Target, the YlxR domain-containing protein from an Actinomycetes bacterium: MPIPIRSCIACRKRENYSELLRVVRVGNQVLPDEDHRKFGRGAWLHRNCFDLAKERRSFQRAFRTDESLSMEPLEKFLNN

Starting design, a 73-residue minibinder: SIEEYEEYYQRARRDKRFRRKFMRVVRRIYRRLGEESPLPSEKEFAEAPEGVDPLPLSLSNYFGEEDYRELEQ

Predicted starting complex, target first:
């Protein structure tokens, strides 16, 4: 049985899911989901692709929203 | 197992009839957990791009033998 393969929303490369961070939109915030337990629409991202994802508007595309999204929780997690 | 879950997840992405059964099982699991988050529609589930999961991967932890048995029939 295959292990899950997912793509990074920023660079689009396919990886073993364990190489990526899942993130979830809650309200207008993007939250990290390190243990994969948060329900709702998730997106997958290399930890080092955060700036690229912002540059390419990957979060807005992934979550299908024109609304302003706050990356502050995710950014704090990645800089911790 | 996460690999067993993934096989059914991907099959549900490909096969409309199986998708309905898969989502019925997921809905039952949400009820079992008391989870109130909205489920994705079948269309949303089917059309999610590869970098996006409409369902948490940890759902693999909540599928029991009876759930997998239902999917196999």
């Amino acid at each position: 049985m295959p292990i899950p393969i997912r793509s990074c929303i920023a660079c689009r490369k396919r990886e073993n899911y364990s190489e990526l961070l899942r993130v979830v939109r809650v309200g207008n915030q993007v939250l990290p989901d390190e243990d994969h337990r948060k329900f709702g629409r998730g997106a997958w991202l290399h930890r080092n692709c955060f700036d690229l994802a912002k540059e390419r508007r990957s979060f807005q595309r992934a979550f299908r929203t024109d609304e302003s999204l706050s990356m502050e929780p995710l950014e704090k997690f990645l800089n911790n | 197992s996460i690999e067993e879950y993934e096989e059914y997840y991907q099959r549900a992405r490909r096969d409309k009839r199986f998708r309905r059964k898969f989502m019925r099982v997921v809905r039952r699991i949400y009820r079992r957990l008391g989870e109130e988050s909205p489920l994705p529609s079948e269309k949303e589930f089917a059309e999610a791009p590869e970098g996006v999961d409409p369902l948490p991967l940890s759902l693999s932890n909540y599928f029991g033998e009876e759930d997998y048995r239902e999917l196999e029939q």

The site is mostly loop and rich in basic residues. The binder's first helix lies against the target's N-terminal stretch, from M1 to R6, and its Y17. A binder loop running through positions 50 to 56 follows target S7, R41, G42 and W44, and leads into a fourth helix that meets target H36 and R37. Several binder side chains gather around target F39.

All structures and binding effects described here are computed, and none has been checked by experiment. Each design makes one or more replacements in the baseline, meaning the best binder so far, and is compared with it.

If E to I at position 44 is tested, it is expected to come out behind the baseline. This glutamate in the binder's third helix has no steady target contact, and isoleucine only grazes target R41. Losing a negative charge near a basic surface may matter, but the contacts do not settle the cause.

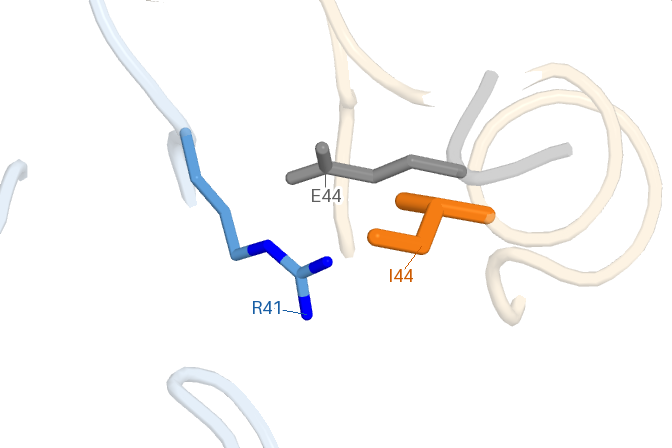
E to I at position 44 beside target R41, with the old side chain in gray, the new one in orange and the target in blue. Only one of the repeated predictions is pictured each time, with dashes for its possible hydrogen bonds; the discussion ignores those that don't recur across predictions.

The predicted verdict on E to Y at position 6 is sharply reduced binding. Binder E6, in the first helix, rests against target P4 and forms a salt bridge with target R6. With tyrosine, the binder cannot be placed reliably. A bulky, neutral ring cannot keep the charge pair, which is a likely reason for the drop.

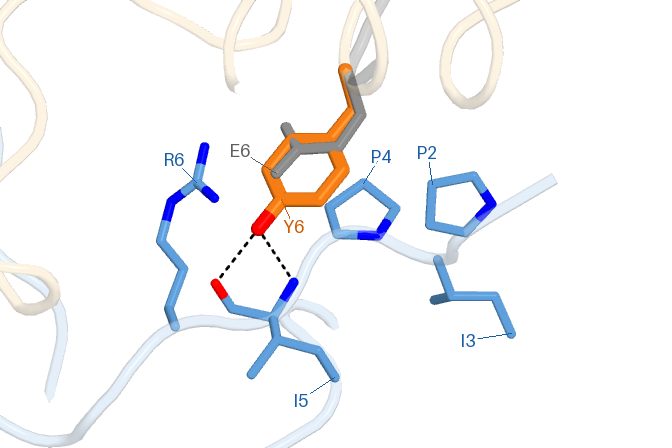
E to Y at position 6, with target residues P2 through R6.

Carrying Y to M at position 30, E to I at position 50 and L to I at position 59, the binder is predicted to bind more weakly than the baseline. Binder M30 keeps the tyrosine's contact with target F39, and binder I59 and S37 now lean on that ring too. In the loop, I50 gives up a hydrogen bond to target S7 and only brushes target S7, I9 and R12, while binder L57 loses target P4. No single replacement can be blamed.

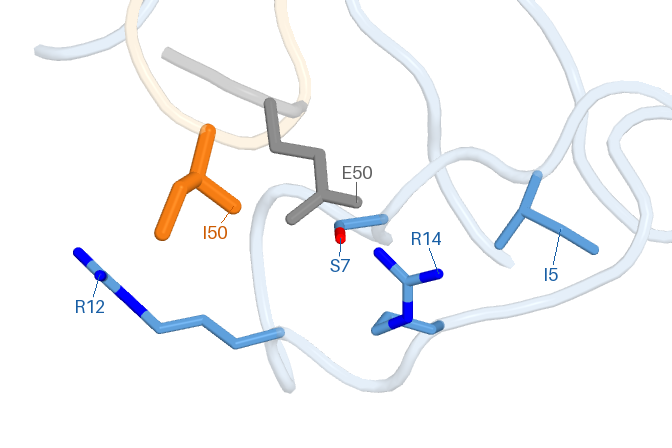
E to I at position 50, with target I5, S7, R12 and R14.

The design with Y to E at position 9 is computed to be strongly detrimental. The tyrosine, in the first helix, makes only glancing contact with target R6, and the glutamate version yields no dependable bound structure. So small a contact does not explain the loss; a hydrophobic side chain here may instead support the binder's own fold.

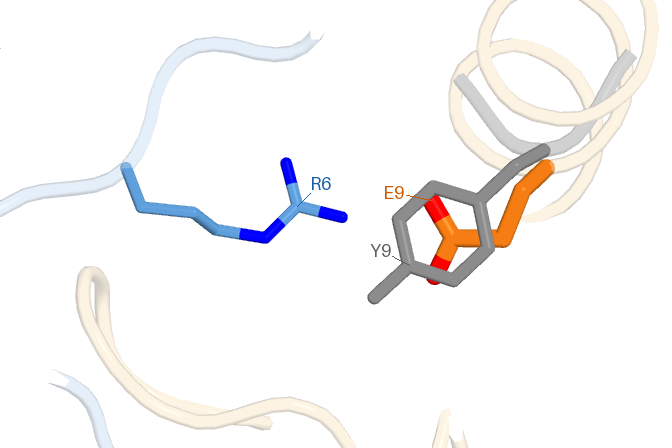
Y to E at position 9, with target R6.

If E to T at position 3 is tested, it is predicted to come out about level with the baseline. Threonine lies against target M1, P2 and I3 just as glutamate does, which suggests that this spot on the first helix does not need a negative charge. The replacement is not kept.

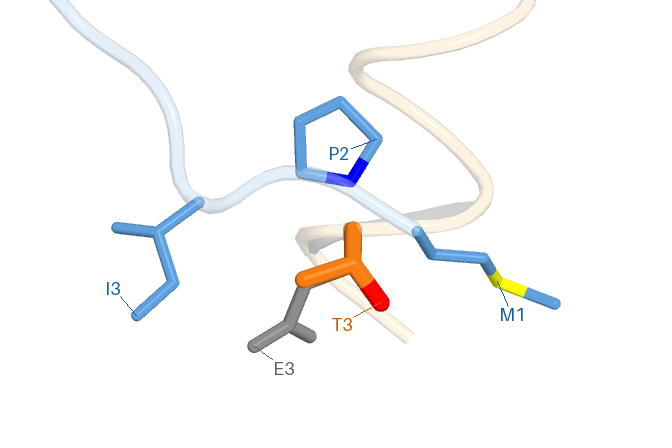
E to T at position 3, with target M1, P2 and I3.

The computed verdict on E to P at position 50 is essentially unchanged binding. Proline loses the glutamate's hydrogen bond to target S7 and hardly reaches that residue. The bond may be worth little here, or a stiffer loop may make up for it. The baseline stays as it is.

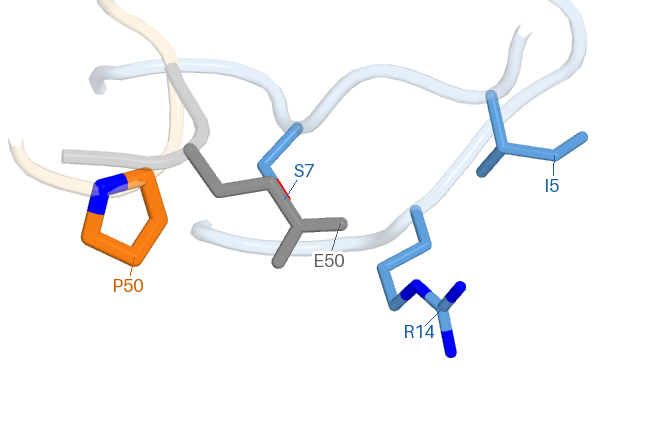
E to P at position 50, with target I5, S7 and R14.

With E to Q at position 3, the modelled interaction roughly matches that of the baseline. Glutamine holds on to target M1 but lets go of target P2 and I3, so the position appears tolerant of changes in both charge and packing. The starting design remains the baseline.

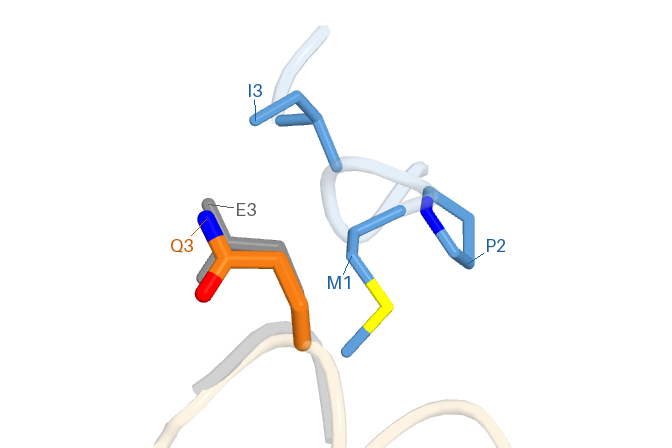
E to Q at position 3, with target M1, P2 and I3.

The replacement of L to N at position 57 is predicted to be detrimental. The leucine, in the fourth helix, sits against target P4, Y17 and W44. Asparagine still meets the two aromatic residues but loses the proline, and its polar amide is probably a poor match for this hydrophobic patch.

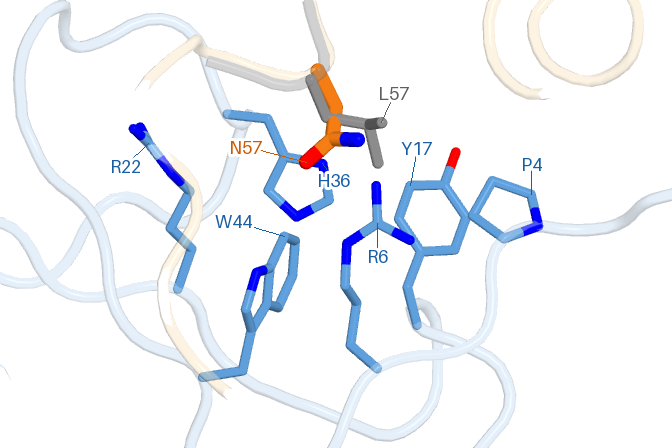
L to N at position 57, with target P4, R6, Y17, R22, H36 and W44.

If E to L at position 3, V to I at position 25 and E to D at position 50 are tested together, they are expected to come out ahead of the baseline. Binder D50 keeps the hydrogen bond to target S7 and adds a salt bridge and a backbone hydrogen bond with target R12. Binder L3 rests on target I3 alone, and binder I25, in the second helix, stays off the interface. Binder L57 loses target P4, and binder S58 loses its backbone pairing with target H36. The new charge pair is a plausible source of the gain, though it is not isolated. All three replacements are carried forward.

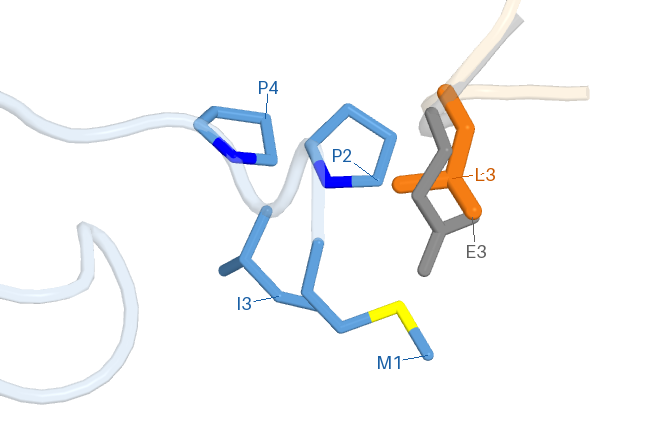
E to L at position 3, with target M1, P2, I3 and P4.

The predicted verdict on E to M at position 35 is reduced binding. Both side chains reach from a binder loop to lie against target F39, so the contacts leave the result unexplained. The glutamate's charge may suit the basic surroundings.

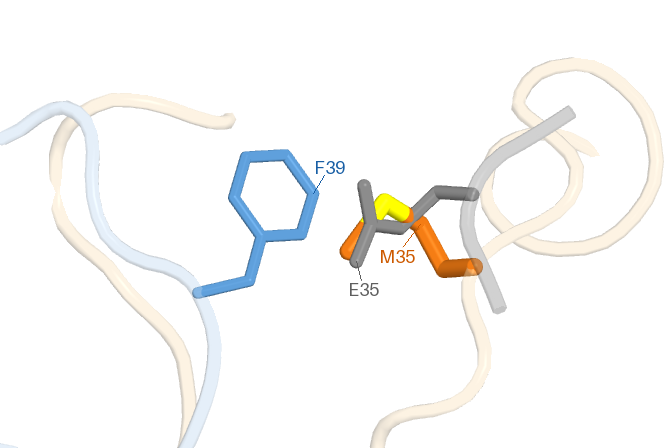
E to M at position 35, with target F39.

Carrying P to M at position 54, the binder forms a modelled interaction that is stronger than that of the baseline. The loop proline only skims target G40 and R41, whereas the longer, flexible methionine lies against R41. Next door, binder D53 loses its packing against target R6 but keeps that salt bridge and gains another with target R22. Binder P56 reaches target K38, and binder S58 recovers its backbone pairing with target H36. Removing the proline may let the whole loop settle more snugly. This design becomes the baseline.

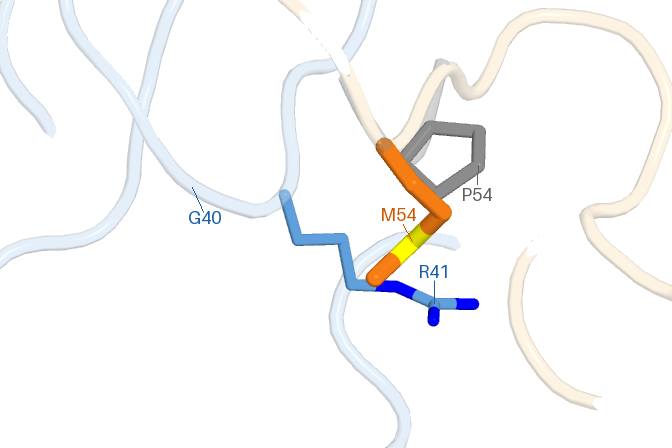
P to M at position 54, with target G40 and R41.

The design with L to H at position 59 is computed to be strongly detrimental. Leucine at this fourth-helix position now touches target F39, and so does histidine. The losses appear elsewhere: binder L3, E4 and P56 part from target I3, M1 and K38, respectively. A polar ring may disturb how the binder's helices sit together.

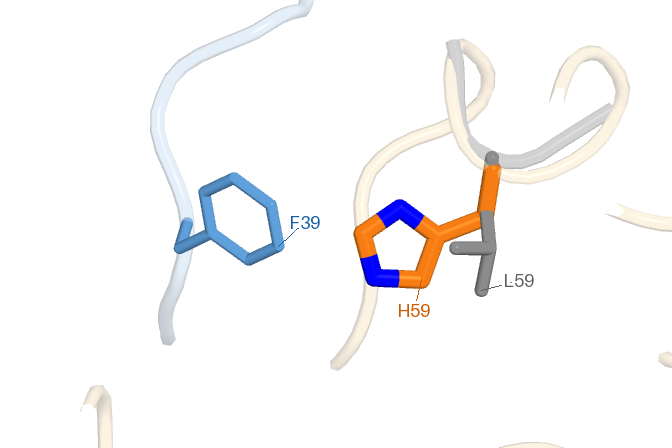
L to H at position 59, with target F39.

If E to D at position 35, P to G at position 49 and D to S at position 53 are tested together, they are expected to fall far behind the baseline. All three lie in loops. Binder S53 hydrogen-bonds to target R22, G42 and W44 but lacks the aspartate's salt bridges to target R6 and R22. The shorter D35 leaves target F39, which binder L33 now meets, and G49 drops the proline's faint contacts with target R41 and R64. Binder D50 shifts to target R6 and the backbone of S7, losing its bonds to R12. The missing charge pairs are a likely cause, but the replacements cannot be separated.

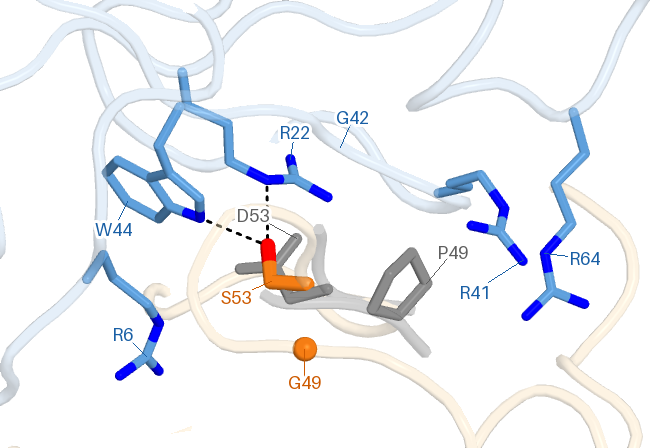
D to S at position 53 and P to G at position 49, with target R6, R22, R41, G42, W44 and R64.

The computed verdict on Y to L at position 9 is roughly unchanged binding. Leucine grazes target R6 as tyrosine does, while binder L57 gains target H36 and binder E4 loses target M1. Set beside the glutamate result, this suggests that position 9 needs hydrophobic bulk but not necessarily a ring. Tyrosine stays.

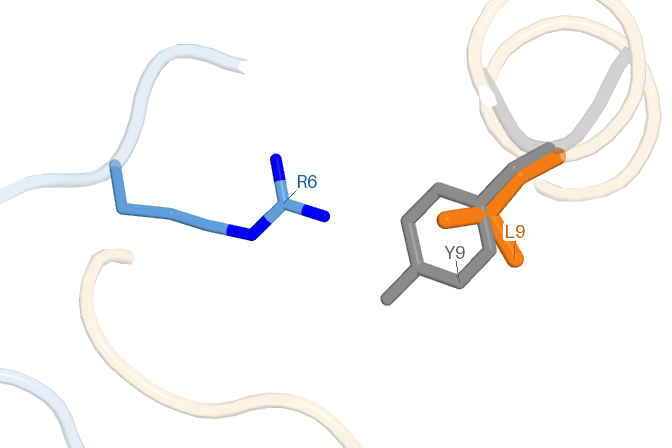
Y to L at position 9, with target R6.

With I to E at position 2, the predicted interaction is weaker than that of the baseline. The isoleucine, at the start of the first helix, nestles against target P4 and Y17. Glutamate trades that packing for a hydrogen bond to Y17, and binder E4 loses target M1. As with position 57, this patch seems to prefer a hydrophobic partner.

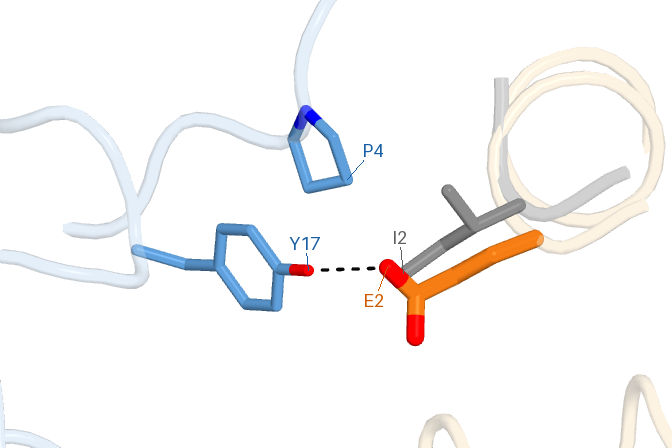
I to E at position 2, with target P4 and Y17.

The design with P to Y at position 38 is predicted to be beneficial. This loop proline has no lasting contact with the target, whereas tyrosine reaches target F39. Binder L59 leaves that ring and binder P56 leaves target K38, but the new aromatic contact appears to outweigh both losses. The replacement joins the baseline.

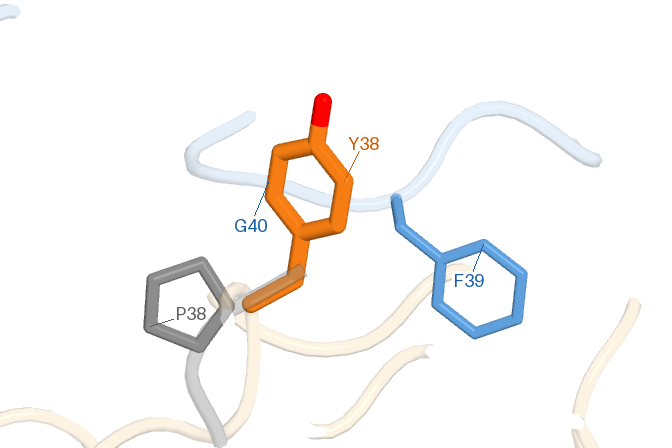
P to Y at position 38, with target F39 and G40.

If P to H at position 56 is tested, it is expected to come out behind the baseline. The proline, just before the fourth helix, rests on target R37 and F39. Histidine keeps both contacts, touches target H36 and hydrogen-bonds to the backbone of H36 and R37, while binder S58 gains a bond to the backbone of target D35. These added contacts do not explain the result; the proline's rigidity may be worth more than they are.

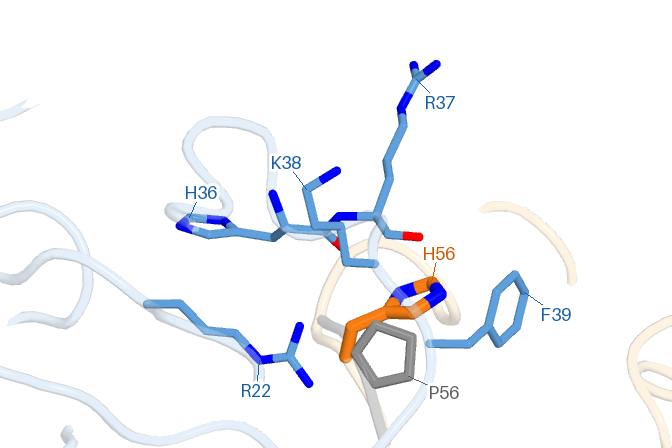
P to H at position 56, with target R22, H36, R37, K38 and F39.

The predicted verdict on combining E to A at position 7, D to S at position 50 and L to Q at position 59 is reduced binding. Binder A7, in the first helix, loses the glutamate's contact with target M1. Binder S50 hydrogen-bonds to target S7 and R12 but cannot keep the salt bridge, and binder Q59 brushes target F39, where leucine has no steady contact. Binder P56 and L57 regain target K38 and P4, respectively. The lost charge pair may be responsible, though any of the three replacements could contribute.

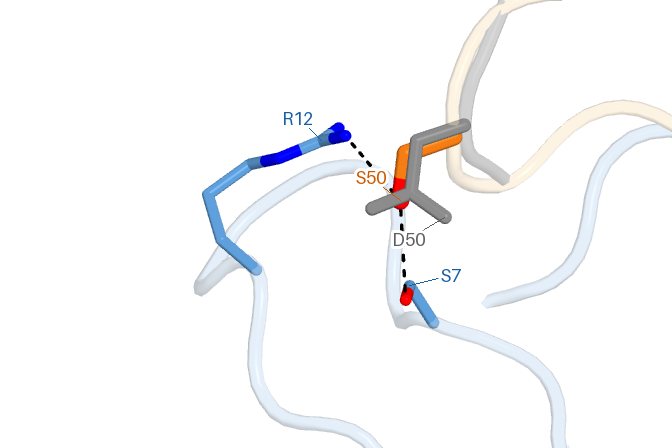
D to S at position 50, with target S7 and R12.

The best design overall carries E to L at position 3, V to I at position 25, P to Y at position 38, E to D at position 50 and P to M at position 54. It is predicted to bind far better than the starting design, and its interface is modelled with confidence.

Final design: SILEYEEYYQRARRDKRFRRKFMRIVRRIYRRLGEESYLPSEKEFAEAPDGVDMLPLSLSNYFGEEDYRELEQ

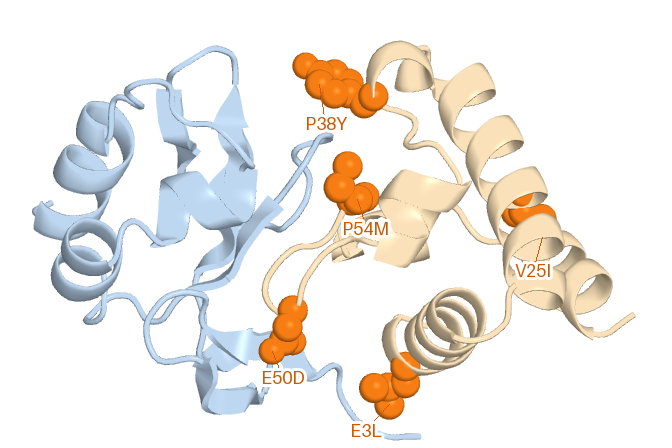
The whole final complex, with the target in pale blue, the binder in pale orange and the side chains that differ from the start as orange spheres.

Against this target, the predictions favor acidic side chains placed at the arginines: binder E6 at target R6, binder D53 between target R6 and R22, and binder D50 at target R12. The case for the two aspartates rests on designs with several replacements. Backbone hydrogen bonds from binder G51, D53 and S58 to target W44, G42 and H36 run alongside these charge pairs.

The predictions also favor hydrophobic side chains at binder positions 2 and 57, against the patch around target Y17, along with methionine at 54 against target R41 and tyrosine at 38 against target F39. Position 3 is tolerant, and position 9 accepts tyrosine or leucine. They argue against polar replacements at positions 2, 9, 57 and 59, against trading the glutamates at 6, 35 and 44 for hydrophobic or aromatic residues, and against giving up the proline at 56 for histidine's extra hydrogen bonds.